The starting design is a nanobody that sits against a mostly helical patch on an HD domain-containing protein from Streptomyces mirabilis, using residues from all three CDR loops. Every structure and every change in binding described here comes from computation, with nothing observed in an experiment.

Target sequence: MRARRRLAPRPSERRSATPSLHGVLAVVRTHHPDADVSLIQHAHDEAAVWHAGQTRRSGDPFLTHCLAVAAIVTDIGMPPSVICAAVLHDIDDTPCPPGRVAEHFGQEIADLISAVRAAKLAATPPTALNFGVARSLAFKPTREEAVLAIRLADRLHNLRTIAFGAPDQAVPRGP

Starting nanobody: QVQLVESGGGLVQPGRSLRLSCAASGYDISLSAMAWYRQAPGKQRELVASILSDGYTKYADSVKGRFTISRDNGKNTVYLQMNSLKPEDTAVYYCNVYAADYWGQGTQVTVSS

Predicted structure:
């Protein structure tokens, strides 16, 4: 029996249903069996490094939000490029240098992140009707469908955490 | 099975240098960001330095300019060069693989006269 990564949450630091990179990748393989998942791992590592020290109002590390948004878009079958954009969707709230995302993940993913940010700042909430359309086209979404999927996933996770008064803004937590 | 083995800790006087090593086995560190954390007695564990797979580095403000993280993918090893050590740097130092959330057992660094 080979050694296993820590799939189960630690008793003191995790709640059930806390998303993990391992969990996301397992679901990706069911939807996209031939996908090269290394790009998703690299997106996770970038988010982990750049969001380090940031927390949500719930006290959870900000990376938890990034993975929750990614898990939601993964569950509906979105392709790896959309999953990477979901992991990185709040990267502009970090010291990550301009252009780094485009350099490492390509302009398509960088543009998707920018479009998600722009739509979020325009402050019109996404609708369930639009999410239904995005889900039906998950294998090859348009840019607009991918933006909608990420926005709905972000909104859903924020609503799931509303009991803590936890907006999607990061609050730095000391090292 | 994955193992991370930190070494290079010890007792040193203020102003001296130490070099920590983290040798990995069972995992190819070139595929992951790597980090050093430290935990002083009675304090929370804190991030010291990170290195991304492309070599980009990030440091805690308290160590910037004094500490350097590096990696040698050929030796599957991550290093932390610690210069101008201060008593505040006294802690157990841990190596971490971000992608797989693996941790070593730590190495003690003690800076005192």

Numbering runs sequentially along each chain, without an antibody numbering scheme. In CDR1, the backbones of L31 and A33 hydrogen-bond to target Q41 and D45, respectively. In CDR2, S50, L52 and K58 gather around target V49, while Y56 lies against target W50, P97 and R100. Binder D54 forms a salt bridge with target R100 and a hydrogen bond with target H104. From CDR3, Y98 rests on target V49 and A99 on target Q41.

The first variant is S53E, replacing a CDR2 serine that has no consistent contact with the target. With the starting design as the baseline, it sharply lowers predicted affinity. The model no longer places the binder with confidence, so there are no new contacts to read. Added negative charge near the target's acidic D45 could be unwelcome, but that is only a guess, and the serine stays.

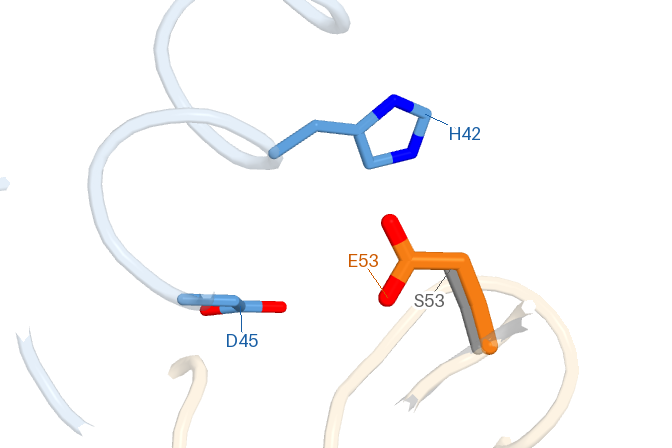
S53E with the variant laid onto the earlier design's pose near target H42 and D45, showing the old side chain in gray, the new one in orange and target residues in blue. These views use one predicted model apiece and draw its polar contacts as dashes; only those that persist from model to model count as bonds in the text.

Y102W enlarges an aromatic residue in CDR3 that also lacks steady contact with the target. Relative to the starting design, it is predicted to make a much poorer binder. No reliable pose emerges, and the contacts do not explain why. Evidently a position can matter to the prediction without touching the target.

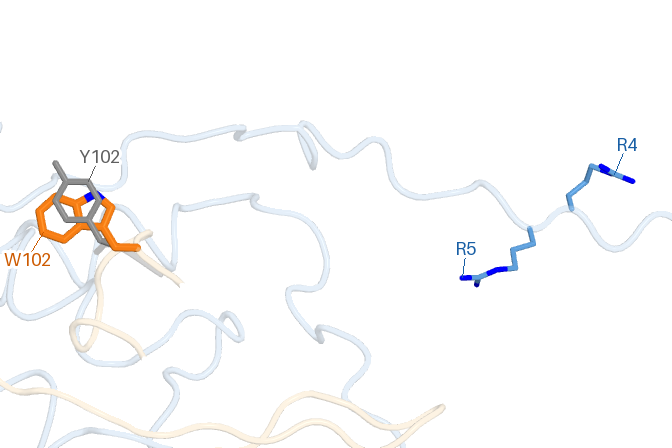
Y102W, shown with target R4 and R5.

L52F changes the CDR2 leucine that lies across target D45, E46 and V49. This variant's predicted engagement with the target fades badly. The complex has no dependable arrangement, possibly because a broad, rigid ring cannot fit where the leucine meets the helix.

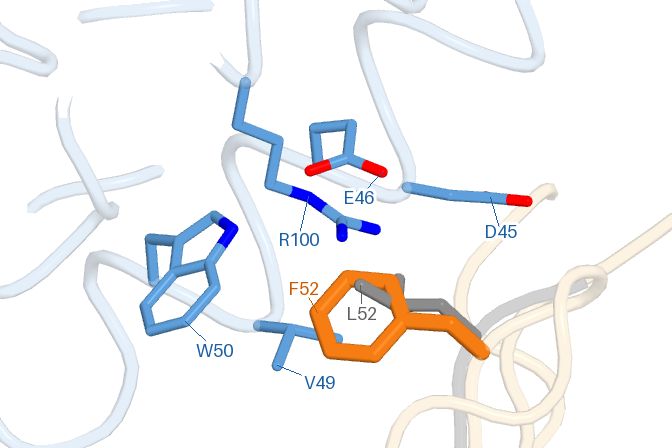
L52F, shown with target D45, E46, V49, W50 and R100.

L52V puts a smaller aliphatic side chain at the same spot, in place of the leucine on target D45, E46 and V49. The replacement is expected to yield a far looser binder. Again the pose is uncertain. Valine is shorter and branches next to the backbone, so it may fail to reach the same surface. Together with L52F, this suggests that shape matters here as well as hydrophobicity.

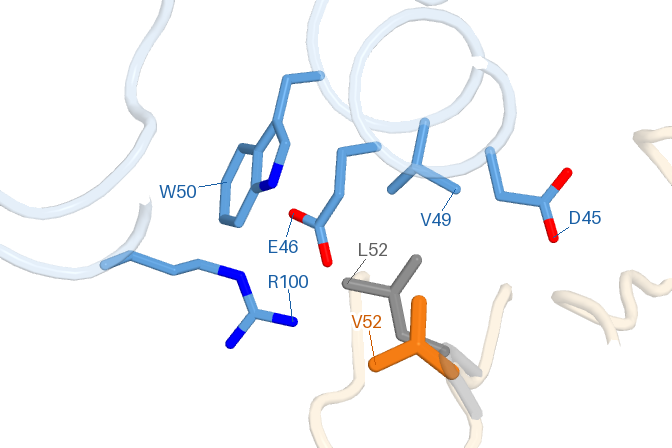
L52V with the variant laid onto the earlier design's pose, beside target D45, E46, V49, W50 and R100.

K58V replaces a CDR2 lysine that leans on target V49 and W50. Measured against the starting design in the model, it raises affinity for the target. Valine touches the same residues, so the likely benefit is a better chemical match: a compact nonpolar group covers this hydrophobic patch without bringing along a flexible chain and a charge. The K58V variant becomes the best design so far.

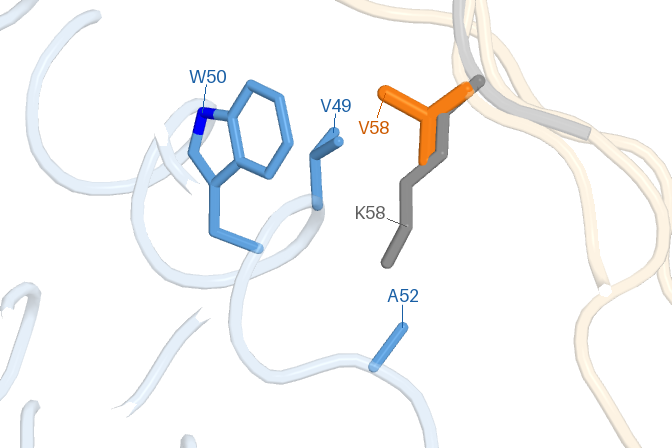
K58V, shown with target V49, W50 and A52.

On that background, Y98N replaces the CDR3 tyrosine, which now rests against target A48 and V49. Compared with the best design so far, it makes a much poorer binder in the prediction. Asparagine only grazes target H44, D45, A48 and V49. A short polar side chain probably buries too little surface to make up for the ring.

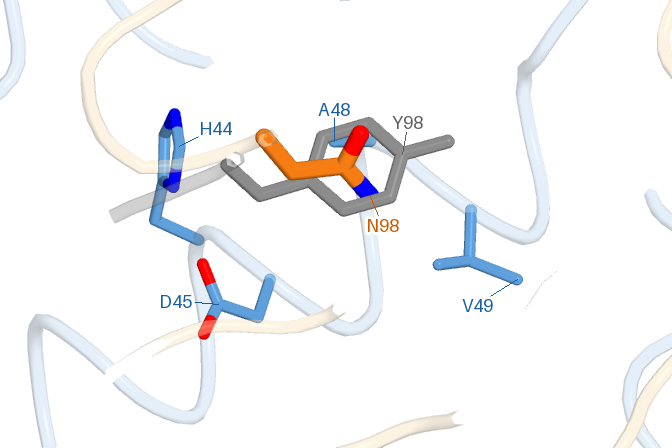
Y98N, shown with target H44, D45, A48 and V49.

Y98G removes the side chain that meets target A48 and V49 altogether. Modelled engagement with the target falls steeply. The binder has no well-defined placement. Glycine offers no side chain for packing and may also loosen CDR3, so the tyrosine is kept.

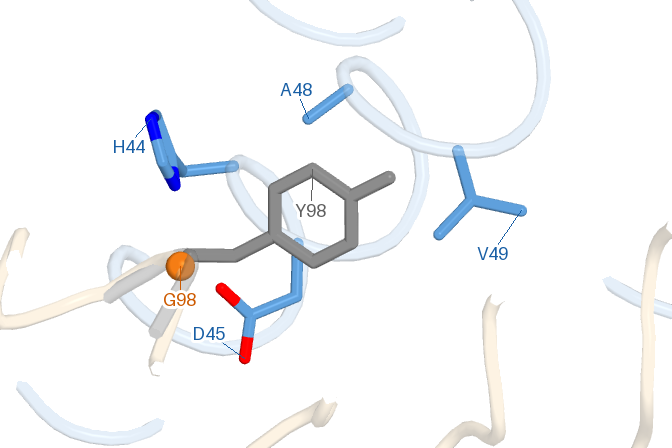
Y98G, shown with target H44, D45, A48 and V49.

S53E comes up again, this time with K58V present and the serine just brushing target H42. It yields a binder predicted to be about equivalent to the best design so far. The glutamate lies against target H42 and D45, which puts its negative charge close to that of D45. Extra contact and repulsion may roughly cancel, although the contacts do not explain why the same replacement fares so differently on the two backgrounds. It is not carried forward.

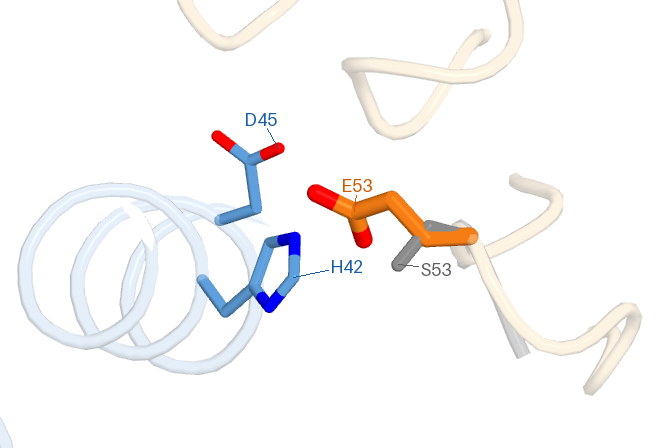
S53E with the old binder laid onto the new pose, near target H42 and D45.

L52H puts a polar ring in place of the leucine, which in this design contacts target E46 and V49. With the best design so far as the baseline, it greatly lowers computed affinity. The model cannot settle on a pose. Histidine matches neither the shape nor the nonpolar character of leucine, and all three replacements at this position are consistent with a closely fitted site.

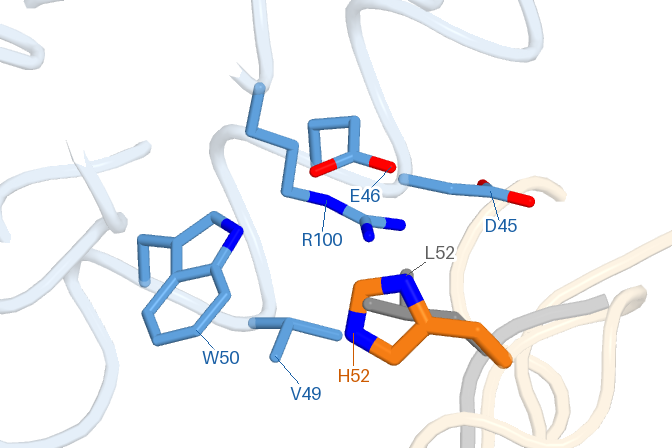
L52H with the variant laid onto the earlier design's pose, beside target D45, E46, V49, W50 and R100.

Y98I swaps the tyrosine on target A48 and V49 for a branched aliphatic residue. Relative to the best design so far, it is predicted to make a better binder. Isoleucine packs against target D45 instead of the tyrosine's partners. Taken with the asparagine and glycine results, this suggests that the position needs substantial nonpolar bulk, which need not be aromatic. Y98I joins K58V in the best design so far.

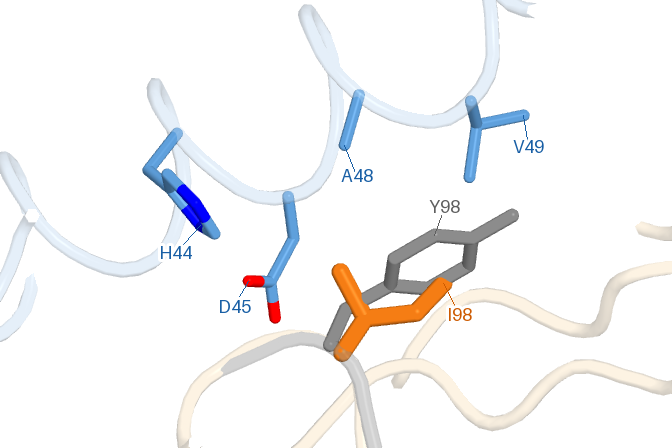
Y98I, shown with target H44, D45, A48 and V49.

A33L enlarges the CDR1 alanine that sits against target D45 and hydrogen-bonds to it through the backbone. The variant's engagement with the target is expected to fade markedly. No trustworthy pose is found. A backbone hydrogen bond requires close approach, and a leucine may hold the loop too far from the helix.

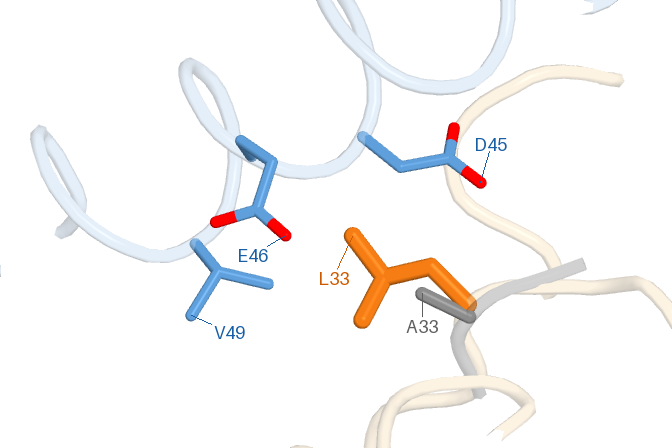
A33L with the variant laid onto the earlier design's pose, beside target D45, E46 and V49.

A99R replaces the CDR3 alanine that touches target Q41. Applied to the best design so far, it yields a tighter binder in the model. The arginine lies along target Q41 and D45, hydrogen-bonds to the Q41 backbone and forms a salt bridge with D45. Elsewhere, binder L52 picks up contact with target W50 and binder Y56 with target P97, while binder L31 loses its backbone hydrogen bond to Q41. A long, positively charged side chain suits this acidic stretch, and its new interactions plausibly outweigh that loss. The best design so far now carries K58V, Y98I and A99R.

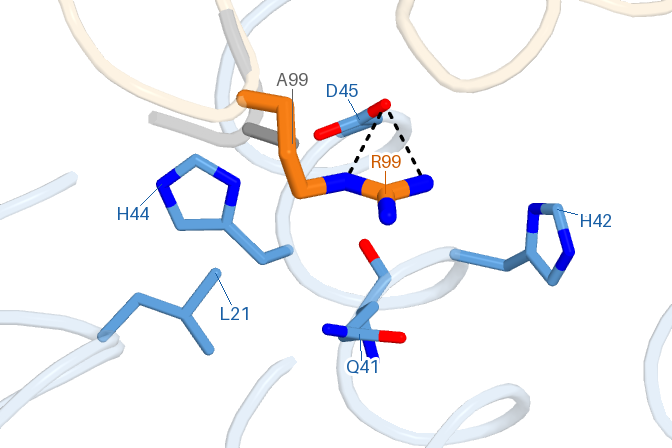
A99R, shown with target L21, Q41, H42, H44 and D45.

A33H puts a ring in place of the alanine whose backbone bonds to target D45 and which also packs against it. Compared with the best design so far, it strongly lowers predicted affinity. Histidine contacts target D45 and V49 and hydrogen-bonds to target E46, but the backbone bond to D45 disappears. So do the contacts of binder L52 with target E46 and binder Y56 with target R100, along with the hydrogen bond from binder R99 to the target Q41 backbone. As with leucine, extra bulk here probably disturbs how the whole binder seats, at a cost that a new local bond cannot repay.

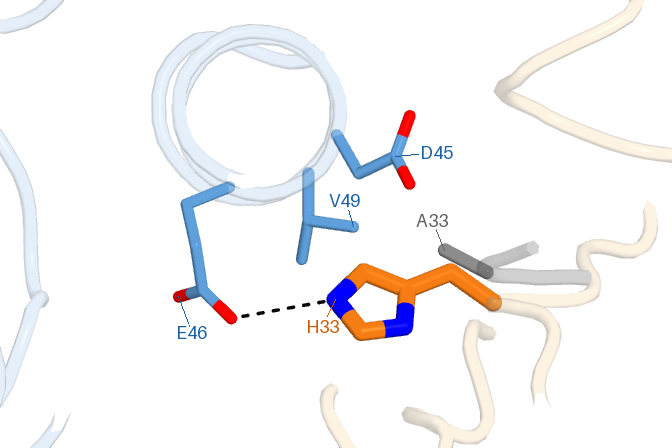
A33H, shown with target D45, E46 and V49.

Y56H shrinks the CDR2 ring that spans target W50, P97 and R100. Relative to the best design so far, it is expected to make a poorer binder. Histidine keeps W50 and R100 but loses P97, and the pose shifts. The larger tyrosine ring likely bridges these residues better and helps hold the binder's orientation.

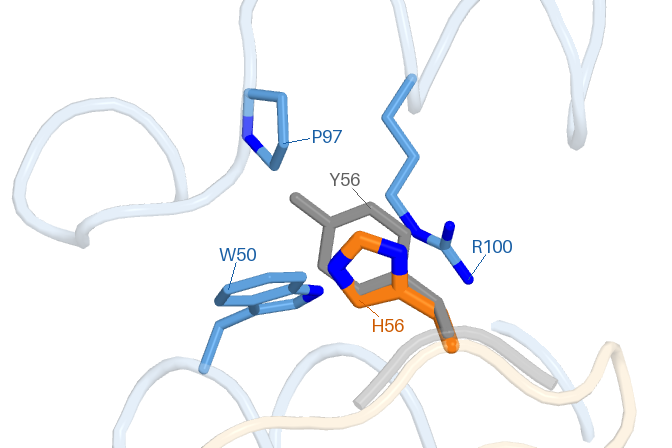
Y56H, shown with target W50, P97 and R100.

S50V replaces the small CDR2 serine beside target V49 with a hydrophobic residue. This variant's predicted engagement with the target weakens greatly. Valine still touches V49, but binder L52 loses target E46 and W50, and binder V58 loses target V49. The added bulk seems to displace its neighbors, so matching hydrophobic groups helps only where there is room.

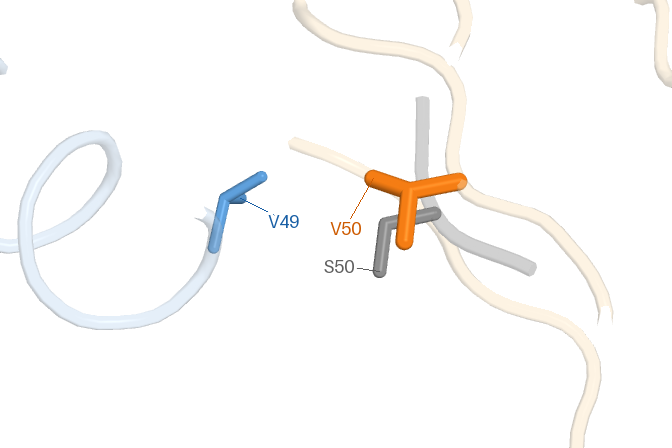
S50V, shown with target V49.

The best design overall combines K58V, Y98I and A99R. It is predicted to bind far better than the starting nanobody, and its interface is modelled with confidence. That interface also includes framework L47 resting on target A52.

Final nanobody: QVQLVESGGGLVQPGRSLRLSCAASGYDISLSAMAWYRQAPGKQRELVASILSDGYTVYADSVKGRFTISRDNGKNTVYLQMNSLKPEDTAVYYCNVIRADYWGQGTQVTVSS

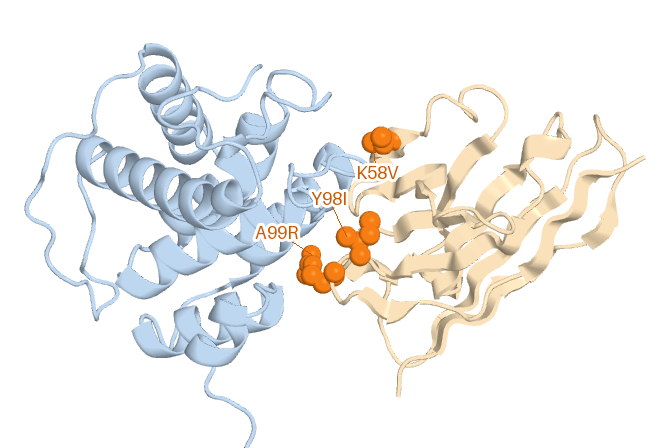
The whole final complex, with the target in pale blue, the binder in pale orange and the side chains that differ from the start as orange spheres.

The predictions favor a binder that fits closely along the target helix from Q41 to W50. Around target V49 and W50, that means leucine at binder position 52, a compact hydrophobic residue such as valine at 58, and a small serine at 50 to leave them room. Around target D45, it means alanine at binder position 33 so that the backbone can approach, nonpolar bulk such as isoleucine at 98, and arginine at 99 to pair with the charge. Tyrosine at binder position 56 spans target W50, P97 and R100. Binder D54 keeps its polar links to target R100 and H104 in the final design, though no variant tests it.

The replacements to avoid, according to these predictions, are larger side chains at binder positions 33 and 50, rings or a shorter branch at 52, asparagine or glycine at 98, histidine at 56 and tryptophan at 102. Glutamate at binder position 53, close to target D45, is neutral at best.